Redesigning a minibinder for a Pseudomonas tetratricopeptide repeat protein

The site on this Pseudomonas tetratricopeptide repeat protein posed a problem of mixed chemistry. Its helices and loops placed aromatic and aliphatic side chains among many carboxylates and a few basic groups. A binder had to cover the nonpolar patches without leaving nearby charges buried and unpaired. All structures and binding changes described here came from a computer model's assessment of predicted interfaces, and none was measured.

Target sequence: MTTKLKIARNHLEHGRLSSALKILKPLSEAGNAEAMFLHSTFSIAKTENDEEFDSRRLTLLKKSADLGFPEAIYELAVCYDTGDLVDQDQEHAAKLFEKACIGGFPHAEFMHGLNLYYGYHGITRDENAGLKLIRRAQEAGVPEAHEFLEKIS

Starting binder sequence: MRDDDDDSDGGLRRRLSRAKIFRLLAIFYRLVQQVRRNRGRYSRRRRKKILEIAEELYEEIQEALRR

The predicted pose of the binder on its target:
């Protein structure tokens, strides 16, 4: 399972979309949350139109997120935050960022850490808890966390 | 960022404005990364949609910095 997903990710990184799909489609159909997420990130030209892709991407993101895959939860949060694929709802997005943070996704640790640091989107301000999360995101290589920590005194 | 510690109305406005800027920047980075890493993975229409959102965020960041 994990080996197949590593191979599929390698295919995606090298633009071999049909090869990636051969691995990802059966895993996604069998309920693998990471495979659902990875399949949501690409479309093969002439196999579907843009409306079909948008619908499939949203469906797969929601299913993957419901199964707890943290990167899917984060991407769904970005959709709600920006109004991409769904109606904009930044409060719902903030709750999803927190959920992805609990799941350990480093970019979500930065986003939820910001909300804690500043007391944003209805989250009670807690600067120390926010900084702890932002430092974890920096250690995991999130560039915006590094920039934030450099800009505060 | 010393203004972040001031709980007056002016300090609160500055704190929330800074929160907005860093949040928008994080989402902007994520969207730009998606376009760069997924160039062949999305249709041209989908990539254009992502870039349009990123441009709106960039404009919002610039407006917030100007204030």

The 67-residue binder was rich in arginine and met the target with two helices and the loop between them. Its first helix ran from the target's Y118 toward E75, while the connecting loop and second helix lay near the target's F53 and D84. Each variant was made from the parent sequence, meaning the best design up to that point, and was compared with it. All edits were to the binder.

Variant 1. D4L and Y29E together were predicted to be tolerated, with about the same affinity. In the binder's N-terminal loop, D4 had only grazed the target's R125, and leucine found no lasting partner. On the first helix, glutamate rested against the target's E144 as Y29 had. Replacing a ring with an acid beside another acid carried no evident net cost, perhaps because the carboxylates could turn toward solvent. The parent sequence was retained.

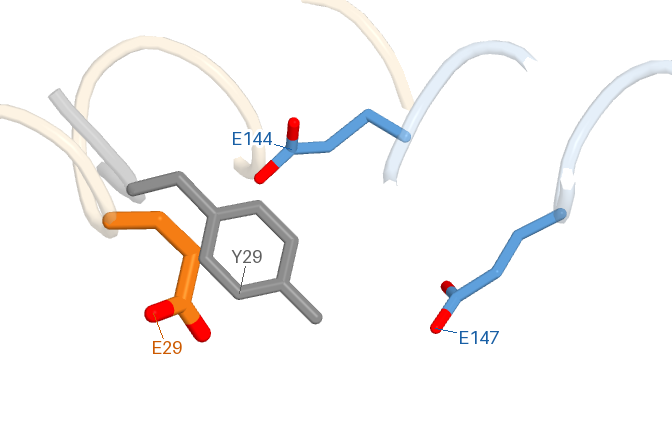
Y29E beside the target's E144 and E147, with the old side chain in gray, the new one in orange and target residues in blue. Throughout, dashed lines are the polar contacts of just the one model drawn; some don't hold up in repeat predictions, and the text doesn't count them.

Variant 2. R15K was expected to leave affinity essentially unchanged. On the first helix, R15 had lain against the target's Y118 and R125 and hydrogen-bonded to the Y118 backbone. Lysine kept the Y118 contact and the positive charge near R125, but lost the hydrogen bond. The binder's F22 also gained the target's F110, while its A19 left the target's Y120. The hydrogen bond appeared dispensable, and the edit was not adopted.

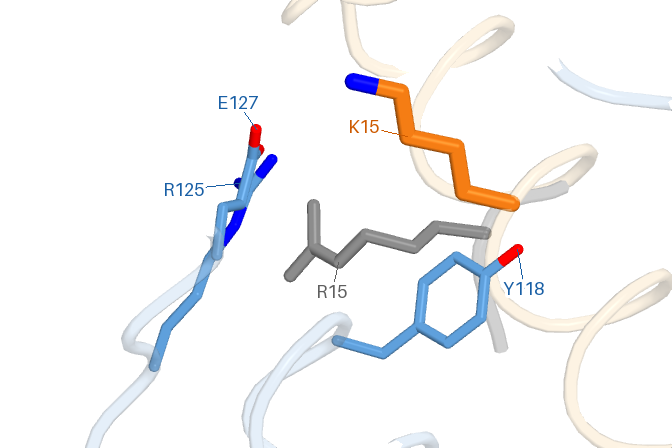
R15K with the target's Y118, R125 and E127.

Variant 3. For D4Q, the prediction was no appreciable change in affinity. Glutamine removed the charge from this loop position, along with its faint contact with the target's R125, and formed nothing stable instead. The aspartate had probably contributed little, and the parent sequence stood.

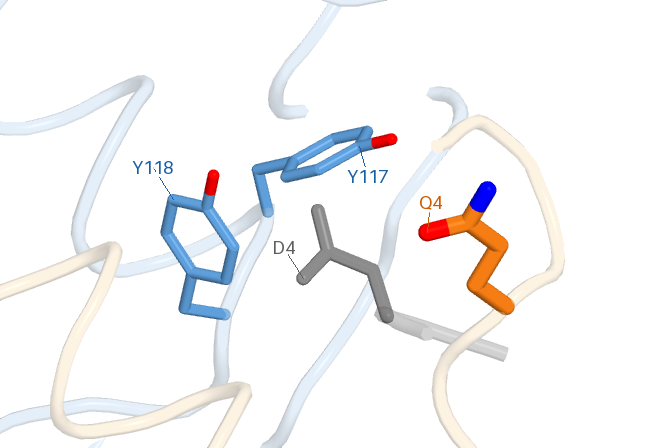
D4Q with the target's Y117 and Y118.

Variant 4. R30F was expected to enhance affinity. On the first helix, R30 had formed salt bridges with the target's E71 and E75 and leaned on Y74 and F105. Phenylalanine gave up the bridges and settled among the target's Y74, E75, V78 and H107. Farther away, the binder's R46 gained a salt bridge to the target's D54. A rigid ring plausibly covered this partly nonpolar patch better than a flexible, charged chain that was costly to strip of water. This variant became the parent sequence.

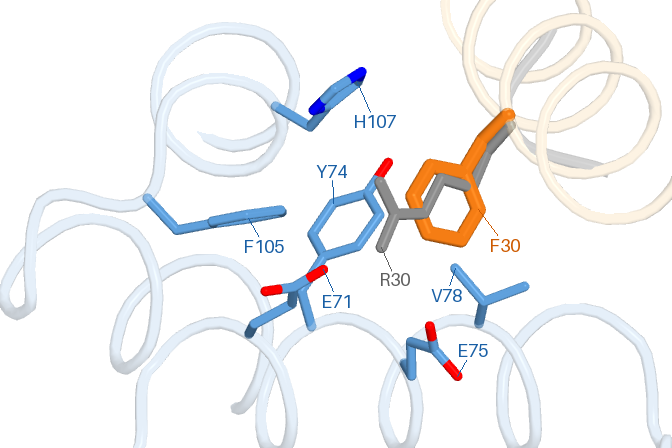
R30F among the target's E71, Y74, E75, V78, F105 and H107.

Variant 5. The pairing of L16M and A26R, both on the first helix, was expected to reduce affinity. Methionine kept the contact L16 had with the target's Y120 and added a hydrogen bond involving the backbone. A26 had sat against the target's F110 and E144, and arginine extended to H107 and M111 as well, forming a salt bridge with E144. However, the binder's R15, R18 and F22 lost their packing against the target's R125, Y118 and L114, respectively, although F22 gained E147. The bulky arginine may have propped the helix away from the surface, but its effect was not separated from that of L16M. Both edits were discarded.

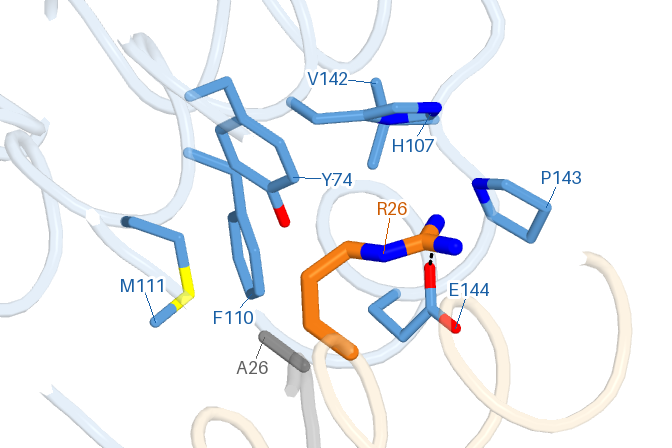
A26R with the target's Y74, H107, F110, M111, V142, P143 and E144.

Variant 6. A19V with R46E was predicted to be severely damaging. On the first helix, valine touched the target's Y118 and Y120 just as alanine had. On the second, R46 had rested on the target's F53 and bridged to D54 and D84, whereas glutamate merely brushed R57. The binder's connecting loop also suffered: R41 lost its backbone hydrogen bond to the target's S43, Y42 left the target's F53, and the binder's S43 lost its bond to the target's D50. New contacts from the binder's R41 and R45 did not compensate. Reversing a charge between aspartates was the likelier cause, though A19V was never tested alone. The parent sequence was kept.

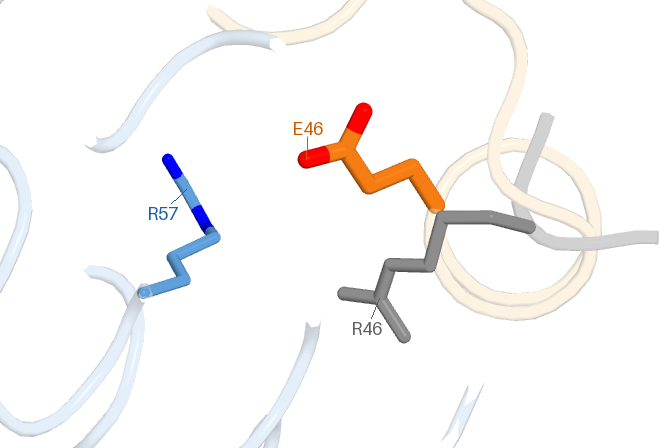
R46E near the target's R57, with the old binder laid onto the new pose.

Variant 7. Q34I was predicted to be neutral. Isoleucine on the first helix could not reproduce the hydrogen bond from Q34 to the target's E75 and made only marginal contact there. Meanwhile, the binder's R37 gained a salt bridge to the target's E71. Either the hydrogen bond was worth little or the new bridge offset its loss. The edit was not carried forward.

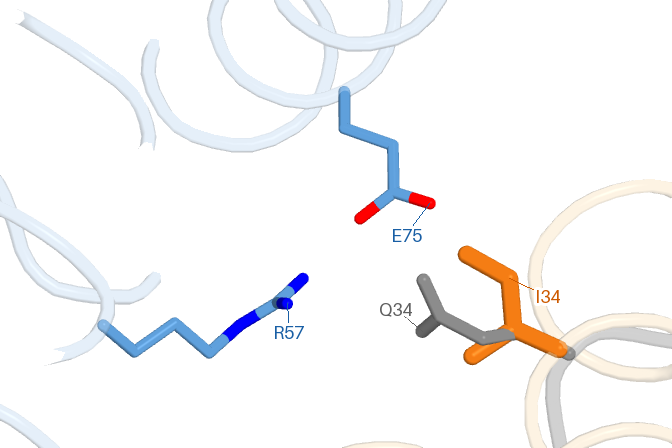
Q34I with the target's R57 and E75.

Variant 8. Combining R18K and L31P was expected to reduce affinity sharply. In the parent sequence, these first-helix residues had lain against the target's Y118 and just within reach of its V78, respectively. The model could not place the variant reliably, so no new contacts could be assigned. Proline lacks the amide hydrogen needed within a helix, making distortion at position 31 a more plausible explanation than the conservative lysine edit. Neither was retained.

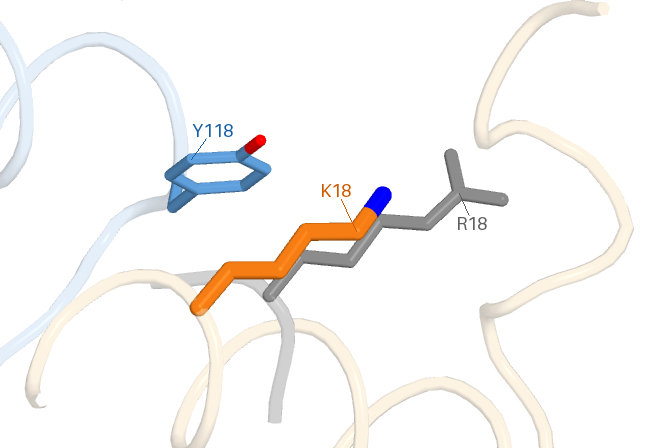
R18K near the target's Y118, with the variant laid onto the earlier design's pose.

Variant 9. Q33R was predicted to be tolerated, without any advantage. Q33, on the first helix, had no consistent partner, and the longer arginine reached the target's E144 to form a salt bridge. At the same time, the binder's F30 lost contact with the target's H107. The added ion pair may have been too exposed to matter, or was cancelled by that loss. The parent sequence stayed in place.

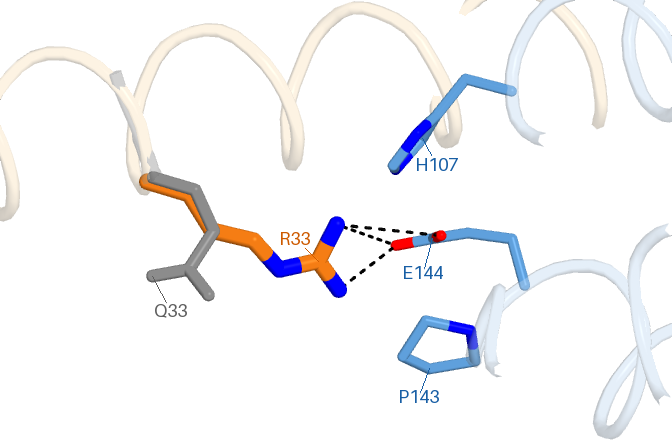
Q33R with the target's H107, P143 and E144.

Variant 10. Predicted affinity held roughly level with D4M. The loop aspartate had skimmed the target's Y118 and R125, and methionine engaged neither persistently. A flexible nonpolar chain apparently found nothing to hold here, and the edit was dropped.

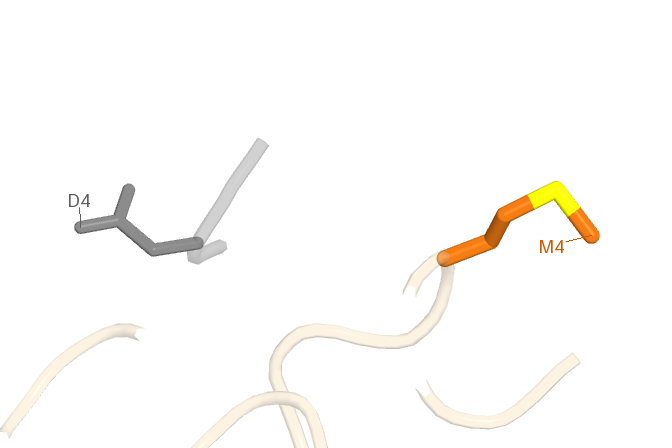
D4M, with the old binder laid onto the new pose and no target residue close enough to be drawn.

Variant 11. R15D was predicted to have little effect on affinity. Aspartate stayed against the target's Y118, lost the hydrogen bond to its backbone, and turned the like-charge approach to the target's R125 into a salt bridge. The binder's F22 also picked up the target's E147. Since arginine, lysine and aspartate fared alike, charge at this first-helix position seemed secondary to the Y118 contact they shared. The parent sequence was unchanged.

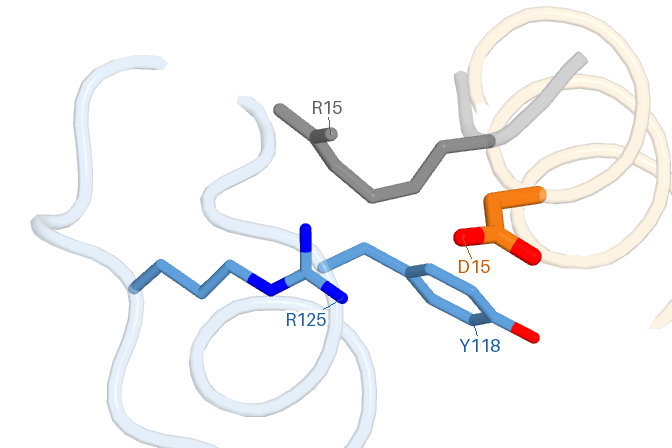
R15D with the target's Y118 and R125.

Variant 12. R41E and Y42M, in the connecting loop, were together predicted to be damaging. R41 had contacted the target's L12 and F42 and made a backbone-to-backbone hydrogen bond with the target's S43. Glutamate kept only L12, adding the target's L17 and a hydrogen bond to its E13 backbone. The binder's Y42 had covered the target's T41 and F53, whereas methionine scarcely reached T41. The binder's S43 also lost its bond to the target's D50, although the binder's F30 and R45 gained the target's F105 and D54, respectively. The loop had probably loosened, through either edit or both, and the pair was rejected.

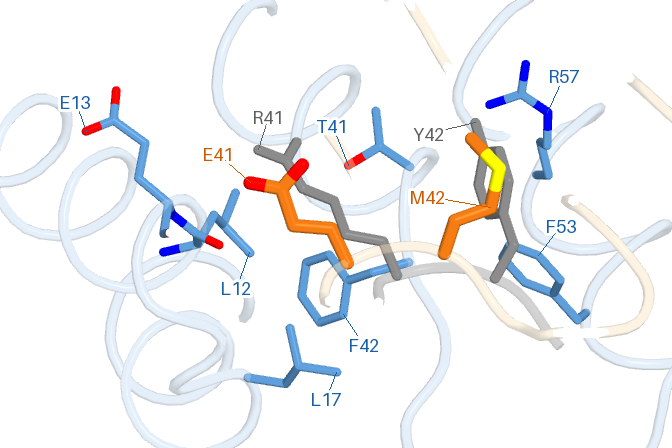
R41E and Y42M with the target's L12, E13, L17, T41, F42, F53 and R57.

Variant 13. Y42W was expected to preserve affinity at about the same level. Tryptophan in the binder's loop kept the contact with the target's F53 and hydrogen-bonded to the backbone of its T41, where tyrosine had simply rested. Alongside variant 12, this suggested that an aromatic ring suited the position, with no benefit from enlarging it. Tyrosine remained in the parent sequence.

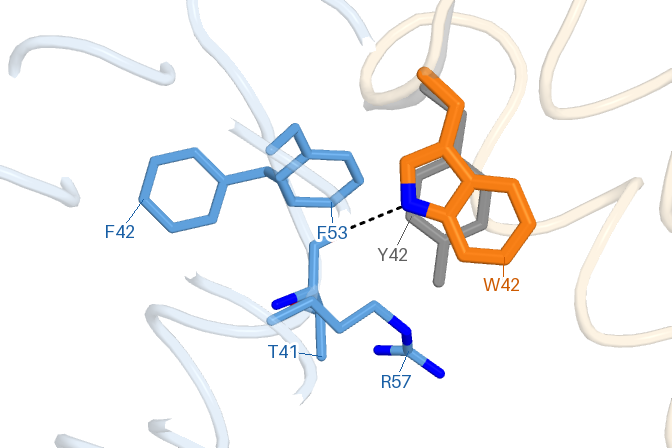
Y42W with the target's T41, F42, F53 and R57.

Variant 14. D4S was predicted to be tolerated. Serine gave up the aspartate's glancing contacts with the target's Y118 and R125 and made no durable ones. Like leucine, glutamine and methionine, it suggested that this loop position lay outside the working interface. It was not adopted.

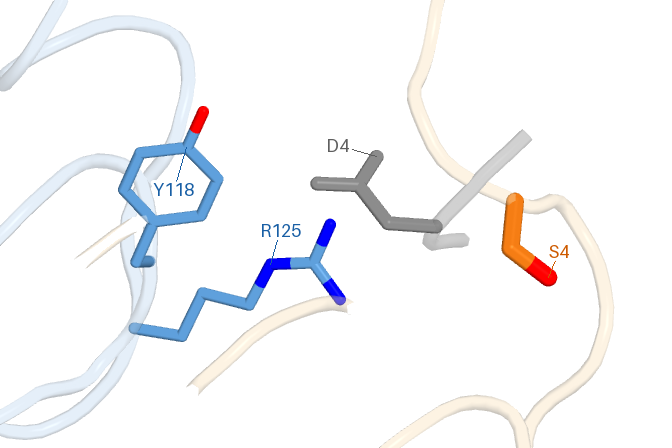
D4S with the target's Y118 and R125.

Variant 15. With R18S and F22H, both on the first helix, expected affinity hardly moved. Serine still touched the target's Y118, as arginine had. Histidine retained the contacts of F22 with the target's L114 and F148 and exchanged K151 for Y118. A more polar ring thus seemed adequate at 22, and a long cation unnecessary at 18, at least in combination. The parent sequence was retained.

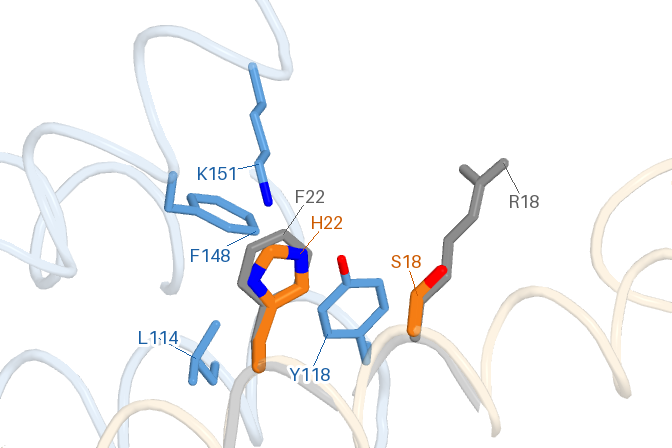
F22H and R18S with the target's L114, Y118, F148 and K151.

Variant 16. R18Y together with L31Y was predicted to be highly damaging. Y18 left the target's Y118 for K151. Y31 pressed against the target's V78, which leucine had only grazed, and hydrogen-bonded to T82 and D84. The binder shifted as a whole, with its R15, F22 and I27 losing contact with the target's R125, L114 and D81, respectively, while gaining other contacts, including E147 for F22 and T82 for I27. The added bulk may have displaced the first helix. Both variants that altered position 31 fared very poorly, but both also altered 18, so the cause remained uncertain. The edits were discarded.

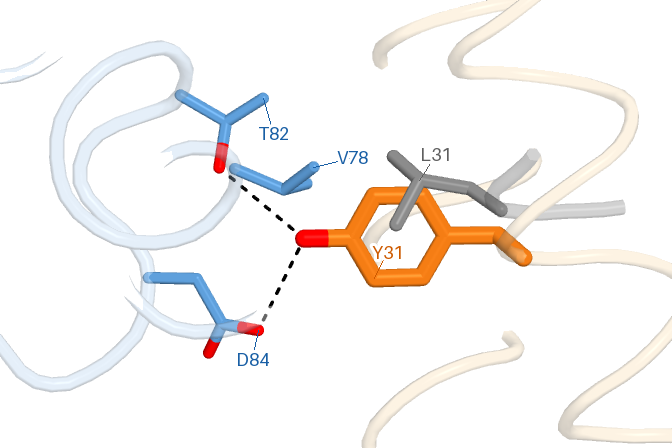
L31Y with the target's V78, T82 and D84.

Variant 17. R2L and R45A were jointly predicted to be neutral. In the N-terminal loop, leucine forfeited the salt bridge from R2 to the target's E127 and found no regular partner. On the second helix, alanine still touched the target's D50, as R45 had. Neither arginine appeared essential, though removing them offered nothing, and the parent sequence stood.

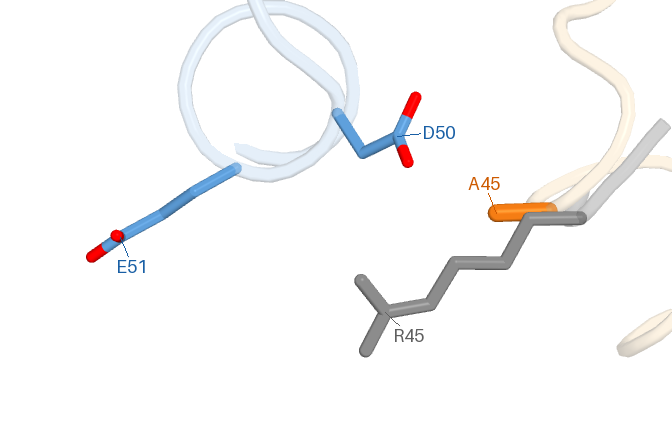
R45A with the target's D50 and E51.

Variant 18. N38R with K49R was predicted to be advantageous. On the first helix, N38 had hardly reached the target's T41. Arginine lay against it and formed a salt bridge with the target's E75, despite approaching the like-charged R57. On the second helix, R49 turned the lysine's weak contact with the target's D84 into a salt bridge. The binder's L31 closed onto the target's V78, while F30 lost contact with E75. The reach of arginine probably helped in engaging these carboxylates, although the credit could not be divided between the edits. Both were carried forward.

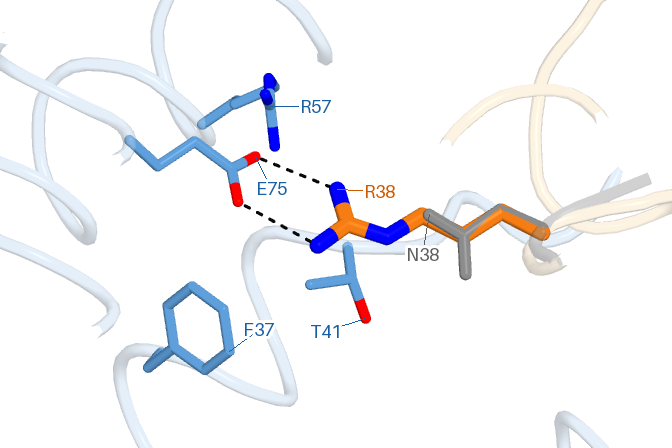
N38R with the target's F37, T41, R57 and E75.

Variant 18 was the best design overall, carrying R30F, N38R and K49R. Its interface was modelled with confidence, and its predicted binding was far better than that of the starting design.

Final binder sequence: MRDDDDDSDGGLRRRLSRAKIFRLLAIFYFLVQQVRRRRGRYSRRRRKRILEIAEELYEEIQEALRR

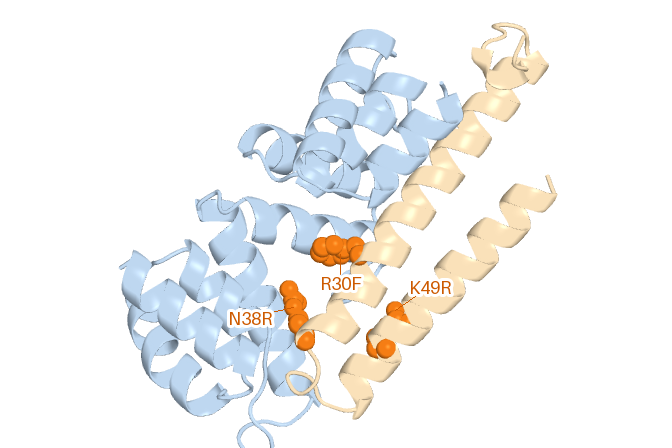
The whole final complex, with the target in pale blue, the binder in pale orange and the side chains that differ from the start as orange spheres.

The predictions favored a binder with nonpolar contacts along its first helix and positive charges directed at particular target carboxylates. The clearest single preference was phenylalanine over arginine at binder position 30, against the target's Y74, V78 and H107. Arginines at 38 and 49 were favored as a pair, facing the target's E75 and D84, and arginine at 46 appeared important for the target's F53, D54 and D84. A ring suited binder position 22, by the target's L114 and F148, and position 42, by its F53. The binder's R23 and I27 met the target's D81 and M111 in the final model, but were never varied.

The predictions argued against an acid at binder position 46, proline or tyrosine at 31, a bulky residue at 26, and loss of the arginine and ring at 41 and 42, although each caution came from paired edits. Binder positions 4, 15, 33 and 34 accepted the edits tried without gain. New salt bridges or hydrogen bonds were not enough in themselves, and the favored designs were those that added contacts while keeping the first helix and connecting loop seated.